# Hydrophobic packing and charge pairing on a helical DUF3791 surface

A protein surface that mixes hydrocarbon with charge poses a double problem. Its nonpolar parts must be covered closely enough to exclude water, while any charged group that loses water needs a partner in return. The helical site considered here, on a DUF3791 domain-containing protein from Campylobacter sp., sets isoleucines and aromatic rings beside several carboxylates. All structures and outcomes below come from comparing computed models, and none is measured.

Target sequence: MPLLLKLNFDIISLSFKMRKTMDEKISFCIFCIENTARSLGISGTKMYDKLEKSGLIDDYIFAHYDTLHTQSKEYIINDIKNALEAKGVR

Starting minibinder, 65 residues: MELSEEQARAFRRIAKLFRPMAERVGSEEREPYEAAFEAARESGDLVSMFKVFRDLAKVVRASRQ

Predicted starting complex, target first:
């Protein structure tokens, strides 16, 4: 078995793992939007608009995914609310 | 199948965000986004679905404030 075929297998495996990780991050982001929206009594689209305008989608939820997604739902919701308040977003 | 169920749940959740956002623009303006969103859903591409949603949201935001 040529060694180059084994290296190509490793590249394919890495690509599959990266896709799965991206799907997990996006699913978590939607979870954050839905649950924080429910807690504030506003629509999901309005919650998304607030989070996107404040930069919290990319610079917080995605950037801190590794630690944030392991926390309880209540912790995550309160943390996002505090982050929005710190940004001056009501 | 297990992958199908988890994937279907994620697709339903993002569609709940997409649909009301798309209704904020006229039917002619929303059509390219609806087509791209459906194509991504048919290919099982959650990353592309979310990107299309974010692009649409940028259009909506620009037209309102």
């Amino acid at each position: 078995m040529p060694l180059l075929l084994k290296l190509n297998f490793d590249i394919i495996s890495l690509s599959f793992k990266m896709r799965k990780t991206m799907d997990e991050k996006i699913s978590f982001c939607i979870f954050c939007i839905e649950n924080t929206a429910r807690s504030l009594g506003i629509s999901g689209t309005k919650m998304y608009d607030k989070l996107e305008k404040s930069g919290l989608i990319d610079d917080y939820i995605f950037a801190h995914y590794d630690t944030l997604h392991t926390q309880s739902k209540e912790y995550i919701i309160n943390d996002i609310k505090n982050a929005l308040e710190a940004k001056g977003v009501r | 199948m297990e992958l199908s169920e988890e994937q279907a749940r994620a697709f339903r959740r993002i569609a709940k965000l997409f649909r009301p956002m798309a209704e904020r623009v006229g039917s002619e303006e929303r059509e390219p986004y609806e087509a791209a969103f459906e194509a991504a859903r048919e290919s099982g591409d959650l990353v592309s679905m979310f990107k299309v949603f974010r692009d649409l949201a940028k259009v909506v935001r620009a037209s309102r404030q």

The binder engages the site through its first and third helices. The first lies across target Ile30, Ile33, Glu34 and Thr45, and the third runs from target Ile26 toward Tyr48 and its acidic neighbours. All edits are in the binder. Each mutant is compared with the parent sequence, meaning the best design up to that point.

## 1. Arg54→Ala

Arg54→Ala, in the third helix, makes the modelled interaction much weaker. The arginine packs against target Tyr48, hydrogen-bonds to it and forms salt bridges with target Glu52 and Asp58. Alanine only grazes the tyrosine. The likely cost is the loss of a long, cationic side chain that serves both the ring and the carboxylates around it.

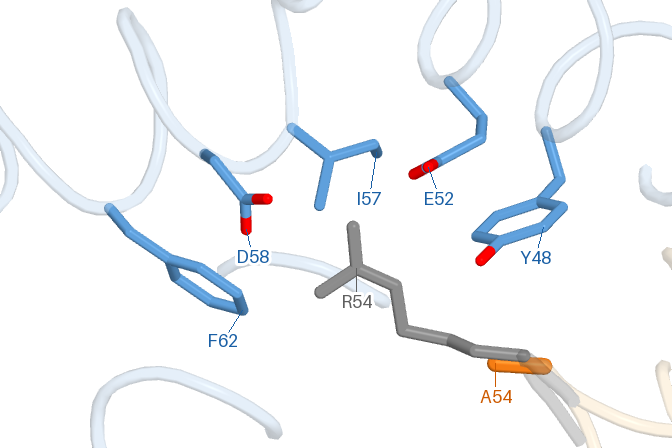
Arg54→Ala near Tyr48, Glu52 and Asp58, with the old side chain gray, the new one orange and target residues blue. Here and below, any dashes link polar atoms that lie close in one sampled model; only those that persist from model to model count as bonds in the text.

## 2. Ile14→Tyr

With Ile14→Tyr in the first helix, predicted binding is sharply reduced. Isoleucine rests on target Ile30, hydrocarbon against hydrocarbon. The mutant cannot be placed reliably on the target, so its contacts are unknown, but a long, rigid phenol may not fit the space.

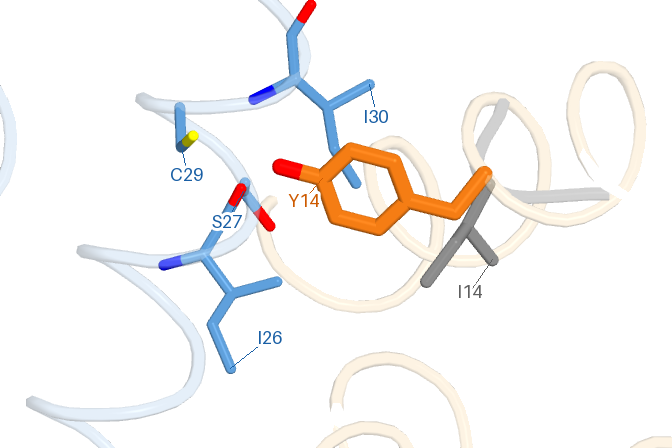
Ile14→Tyr, overlaid on the parent's pose, near target Ile26, Ser27 and Ile30.

## 3. Arg54→His/Ala57→Glu

The third-helix mutant Arg54→His/Ala57→Glu underperforms badly in silico. Both original residues touch target Tyr48, and no dependable arrangement emerges for their replacements. Histidine lacks arginine's reach and is mostly uncharged, while glutamate brings negative charge to an acidic region. Either could be responsible.

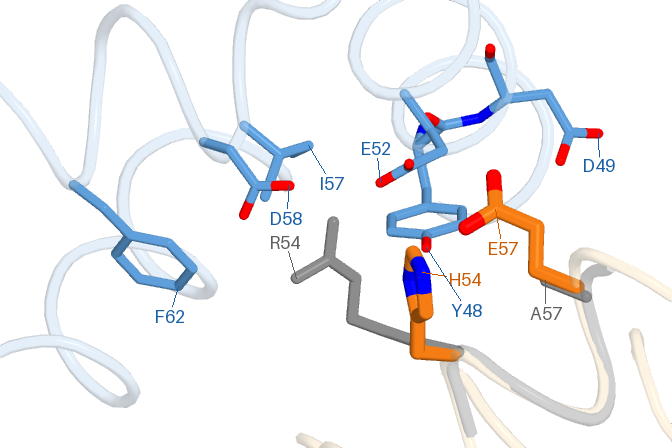
Arg54→His/Ala57→Glu, overlaid on the parent's pose, near target Tyr48, Asp49, Glu52 and Asp58.

## 4. Leu17→Thr/Leu46→Ile

Leu17→Thr/Leu46→Ile greatly weakens the modelled interaction. In the parent sequence, Leu17 of the first helix covers target Ile30, Ile33 and Gly44, and Leu46 of the third meets target Asp23 and Ile26. The mutant's position is uncertain. Both replacements branch at the β-carbon, which suits a helix less well, and threonine also offers less nonpolar surface. Their effects cannot be separated.

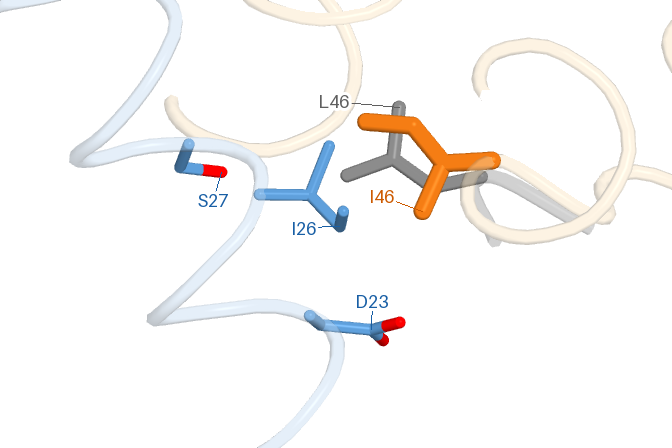
Leu46→Ile beside target Asp23, Ile26 and Ser27.

## 5. Leu46→Met/Arg61→Glu

Leu46→Met/Arg61→Glu, both in the third helix, leaves predicted binding essentially unchanged. Flexible methionine keeps leucine's contacts with target Asp23 and Ile26. Arg61 only brushes target Glu52, whereas Glu61 forms a salt bridge with target Lys53. Binder Phe50 also replaces Leu17 as a partner of target Ile30. The new ion pair brings no net gain, perhaps because water competes for it, and the starting design remains the parent sequence.

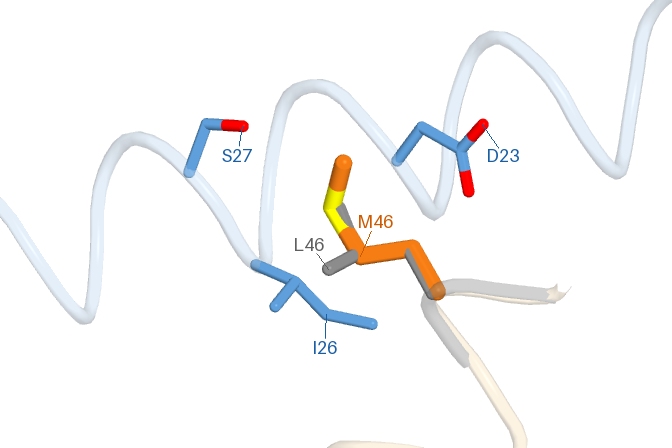
Leu46→Met beside target Asp23, Ile26 and Ser27.

## 6. Gly44→Ser/Arg54→Pro

Predicted binding is greatly reduced by Gly44→Ser/Arg54→Pro, and the model settles on no trustworthy complex. The binder's Gly44 lies in a loop and hardly meets target Arg19. Proline removes the arginine's links to target Tyr48, Glu52 and Asp58 and probably distorts the third helix. Given the first mutant, losing Arg54 could suffice, although serine's part is untested.

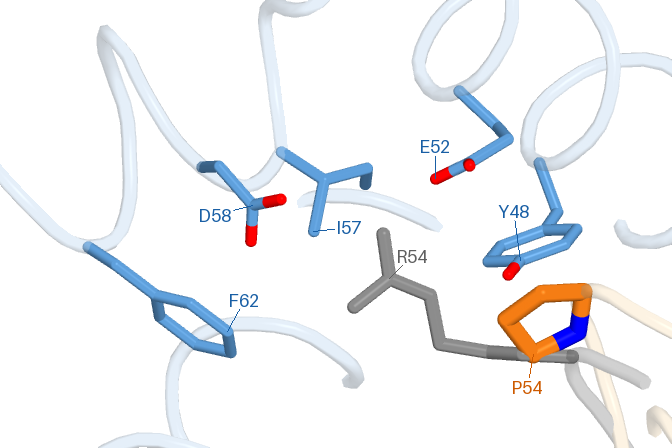
Arg54→Pro near target Tyr48, Glu52 and Asp58.

## 7. Phe50→Trp

Phe50→Trp, in the third helix, makes the modelled interaction stronger. Phenylalanine packs against target Ile26 and Phe62, and tryptophan keeps these partners while reaching Cys29 and Tyr48. The larger indole seems to fill a hydrophobic hollow more completely, outweighing the loss of binder Arg54's packing on Tyr48. This mutant becomes the parent sequence.

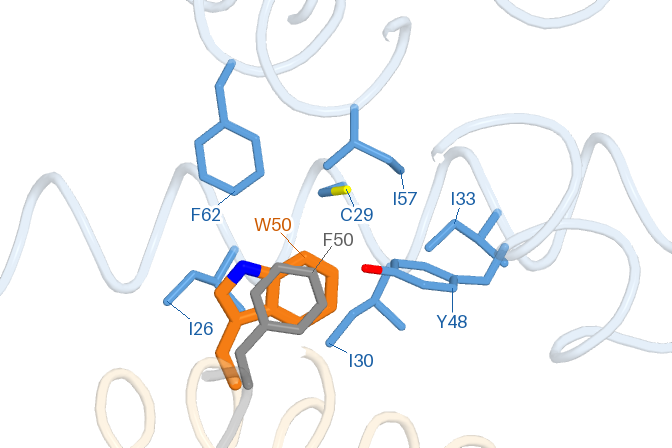
Phe50→Trp among target Ile26, Cys29, Tyr48 and Phe62.

## 8. Met21→Phe

The first-helix edit Met21→Phe underperforms in silico. Methionine lies against target Thr45, and the ring extends this contact to Tyr48 and Asp49. However, binder Trp50 and Ala57 lose Tyr48, and Pro20 loses Thr45. The stiffer side chain appears to make its contacts at its neighbours' expense.

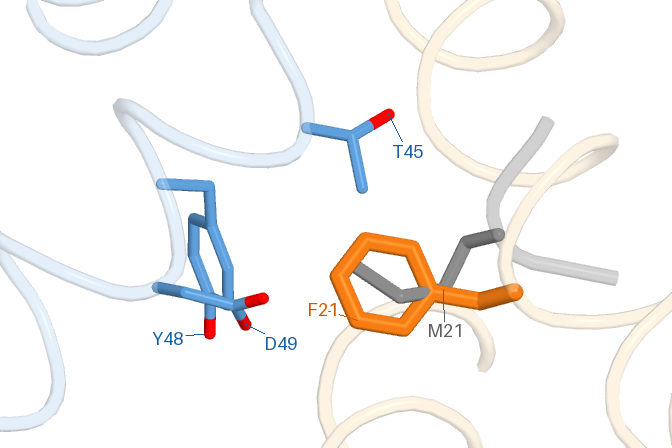
Met21→Phe near target Thr45, Tyr48 and Asp49.

## 9. Leu46→Tyr

After Leu46→Tyr, predicted binding is about the same. Tyrosine preserves the packing on target Asp23 and Ile26 and adds a hydrogen bond to Ser27. Binder Trp50 gains target Ile30, but the salt bridge from binder Asp45 to target Arg19 disappears. These changes may cancel, and the edit is not kept.

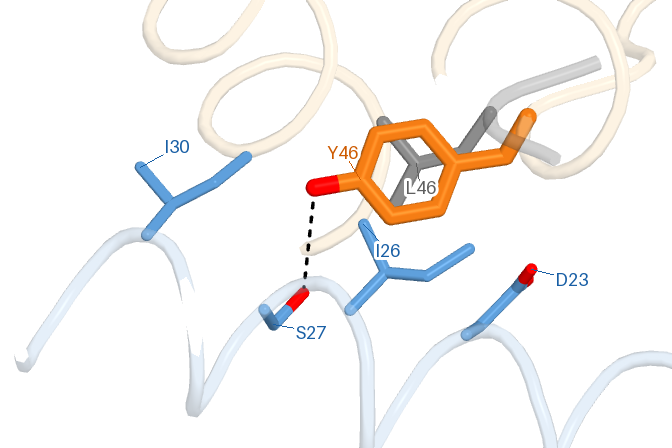
Leu46→Tyr near target Asp23, Ile26 and Ser27.

## 10. Val47→Ile

Val47→Ile, in the third helix, has no clear effect on the modelled interaction. Valine packs against target Met22 and Ile26, and the slightly longer isoleucine also reaches Arg19. The added carbon may bury too little surface to matter, so valine stays.

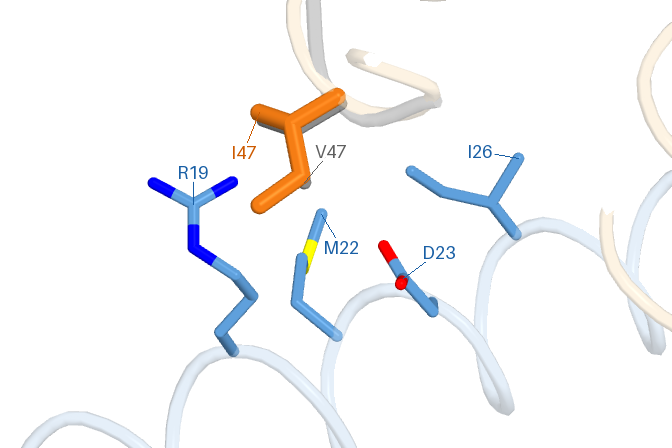
Val47→Ile near target Arg19, Met22 and Ile26.

## 11. Leu17→Phe

With Leu17→Phe, the modelled interaction gets far weaker. The ring retains leucine's contacts with target Ile33 and Gly44 and adds Glu34, while binder Asp45 loses its salt bridge to target Arg19. That bridge also vanishes in the neutral Leu46→Tyr mutant, so the contacts do not account for so large a drop. A poor fit of the flat ring against the target helices is one possibility.

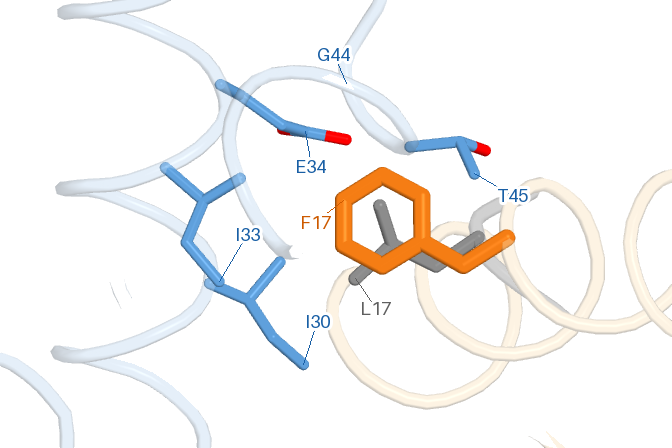
Leu17→Phe near target Ile33, Glu34 and Gly44.

## 12. Ala57→Val

Ala57→Val reduces predicted binding. Both residues pack on target Tyr48. Binder Arg61 gains a salt bridge to target Asp49, but binder Leu17 loses target Ile33 and the bridge from binder Asp45 to target Arg19 breaks. Such distant changes suggest that branching close to the backbone nudges the whole binder out of position.

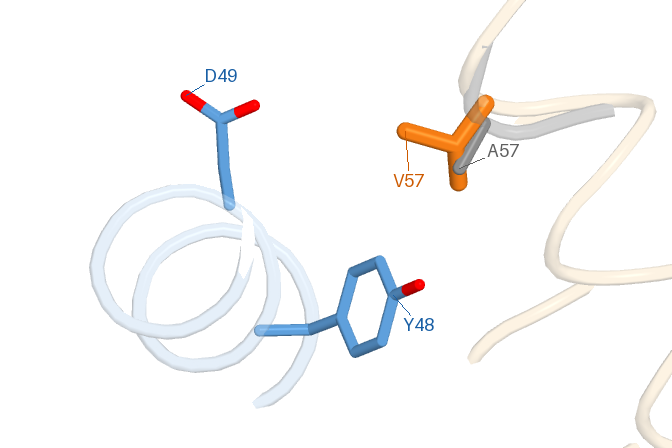
Ala57→Val beside target Tyr48 and Asp49.

## 13. Leu46→Trp

Leu46→Trp underperforms by a wide margin in silico. Where leucine packs against target Asp23 and Ile26, tryptophan only skims these residues and Arg19, although binder Trp50 gains target Ile30. Since tyrosine is tolerated here, the difficulty is probably the broad shape of the fused rings rather than aromatic character.

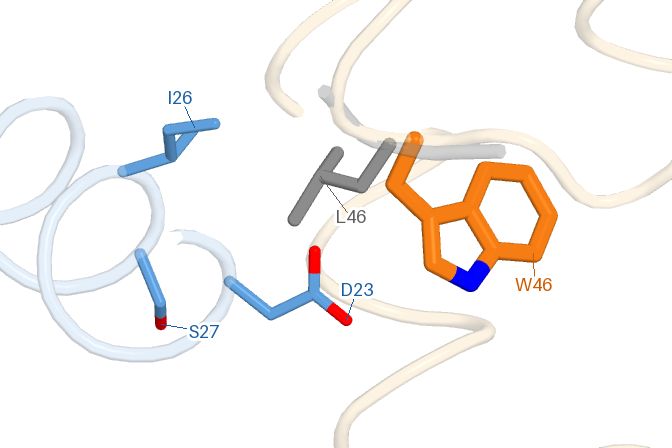
Leu46→Trp near target Asp23, Ile26 and Ser27.

## 14. Met21→Tyr/Trp50→Phe

The modelled interaction gets weaker with Met21→Tyr/Trp50→Phe. Tyr21 keeps target Thr45, adds Tyr48 and hydrogen-bonds to Asp49, while Phe50 gives up target Cys29 and Tyr48. Binder Arg54 loses its hydrogen bond to Tyr48, and binder Pro20 and Arg61 lose their packing on target Thr45 and Lys53, respectively. Undoing the favorable tryptophan edit probably contributes, and a ring at position 21 may add to the cost.

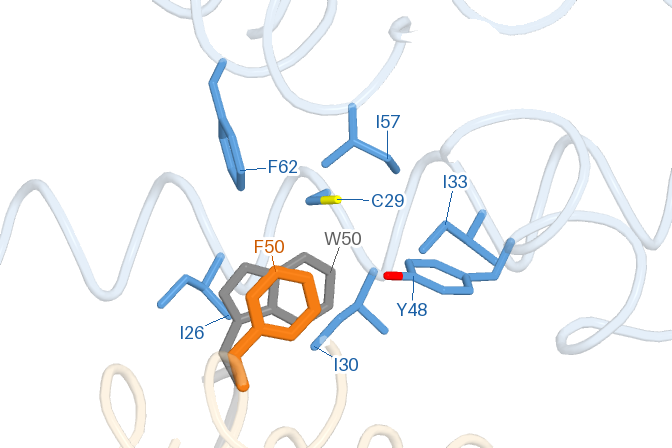
Trp50→Phe among target Ile26, Cys29, Tyr48 and Phe62.

## 15. Val47→Leu/Ala57→Phe

Val47→Leu/Ala57→Phe lowers predicted binding. Leucine meets target Met22 and Ile26 as valine does, and Phe57 spreads from target Tyr48 onto Asp49 and Glu52. Binder Arg61 pairs with target Asp49, but binder Leu17 and Pro20 part from target Ile33 and Thr45. The pattern resembles Ala57→Val, and a nonpolar ring offers carboxylates little, though neither edit is tested alone.

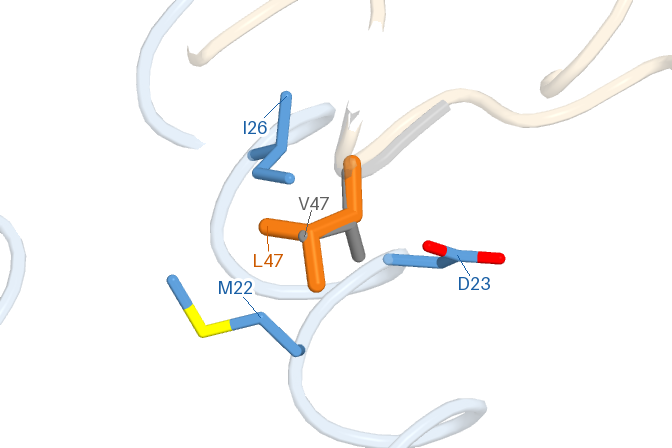
Val47→Leu near target Met22, Asp23 and Ile26.

## 16. Trp50→Tyr/Arg54→Tyr

For Trp50→Tyr/Arg54→Tyr, predicted binding falls steeply, and the mutant has no well-defined placement. It loses both the indole in the target's hydrophobic hollow and the positive charge facing target Glu52 and Asp58. Each replacement is plausibly harmful, but their shares are unknown.

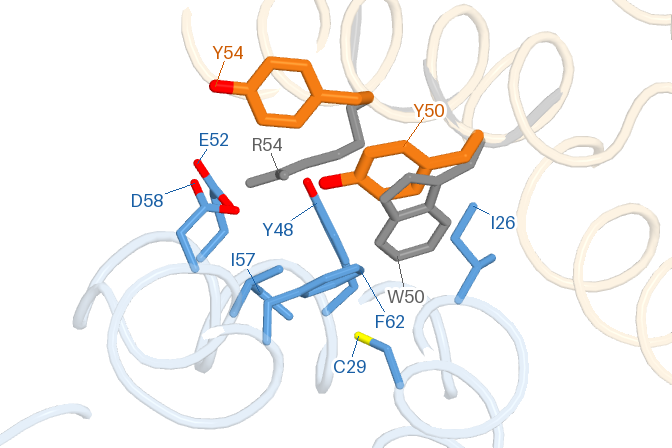
Trp50→Tyr/Arg54→Tyr, overlaid on the parent's pose, near target Ile26, Tyr48, Glu52, Asp58 and Phe62.

## 17. Glu2→Pro/Arg13→Ile

Glu2→Pro/Arg13→Ile outperforms the parent sequence in silico. Position 2, in the N-terminal loop, makes no lasting target contact before or after. In the first helix, Ile13 keeps arginine's packing on target Ile30 and Glu34 but gives up the salt bridge to Glu34. Binder Trp50 now reaches target Ile30 and Ile33, and Leu17 gains a backbone hydrogen bond to target Thr45, while Leu46 loses target Asp23.

A compact nonpolar residue at position 13 may let the binder sit closer, but a contribution from proline cannot be excluded. Both edits pass into the new parent sequence.

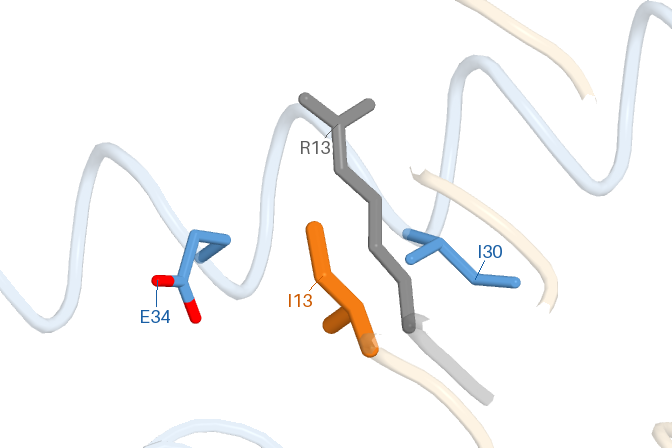
Arg13→Ile beside target Ile30 and Glu34.

## 18. Lys16→Arg/Ala57→Tyr

Lys16→Arg/Ala57→Tyr performs on a par with the parent sequence in silico. Lys16, in the first helix, scarcely reaches target Thr45, whereas arginine forms a salt bridge with target Glu34. Tyr57 extends alanine's contact with target Tyr48 to Asp49 and Glu52, and hydrogen-bonds to Asp49. In exchange, binder Arg24 loses its bridge to Asp49 and Leu17 its backbone hydrogen bond to Thr45. Polar partners seem merely to be traded, and neither edit is retained.

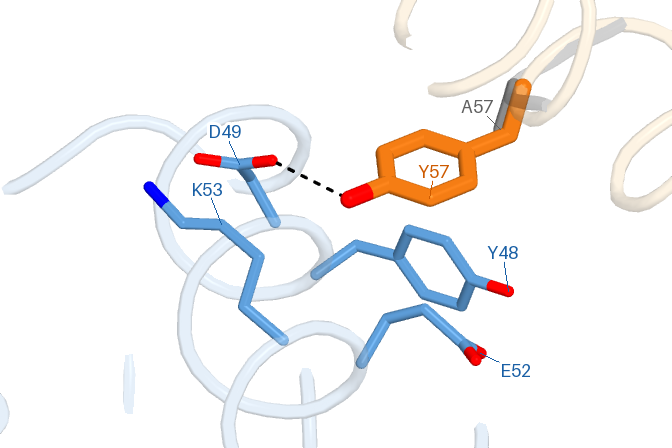
Ala57→Tyr near target Tyr48, Asp49 and Glu52.

## 19. Ile14→Leu

Predicted binding is effectively unchanged by Ile14→Leu. Both isomers pack against target Ile30. Together with the tyrosine mutant, this suggests that the position needs a modest aliphatic side chain and is indifferent to where it branches. Isoleucine stays.

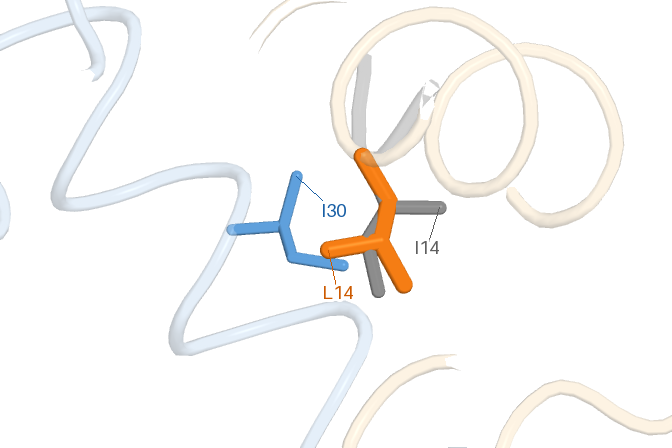
Ile14→Leu beside target Ile30.

## What the predictions favor

The best design is mutant 17, which carries Glu2→Pro/Arg13→Ile/Phe50→Trp. It outperforms the starting design in silico, and its interface is modelled with confidence.

Final sequence: MPLSEEQARAFRIIAKLFRPMAERVGSEEREPYEAAFEAARESGDLVSMWKVFRDLAKVVRASRQ

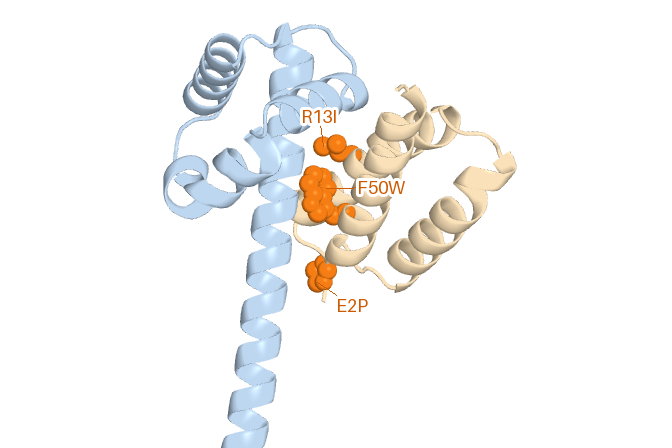
The final complex, with the target pale blue, the binder pale orange and side chains that differ from the start as orange spheres.

The predictions favor a large aromatic anchor with a cation beside it. Binder Trp50 lies among target Ile26, Cys29, Ile30, Ile33, Tyr48 and Phe62, while binder Arg54 hydrogen-bonds to Tyr48 and pairs with Glu52 and Asp58. Every mutant lacking that arginine has much weaker predicted binding.

Around these, the models prefer aliphatic side chains on the binder: isoleucine or leucine at 14, leucine at 17, methionine at 21, valine or isoleucine at 47, and alanine at 57. Isoleucine suits position 13, though it is tested only alongside Pro2. Position 46 accepts leucine, tyrosine or, in a paired edit, methionine.

The edits to avoid, by these predictions, are rings at 14, 17 and 21, tryptophan at 46, valine at 57 and any loss of Arg54. Extra salt bridges and hydrogen bonds at the margins bring no net computed gain in these mutants, so a new contact is best judged together with those it displaces.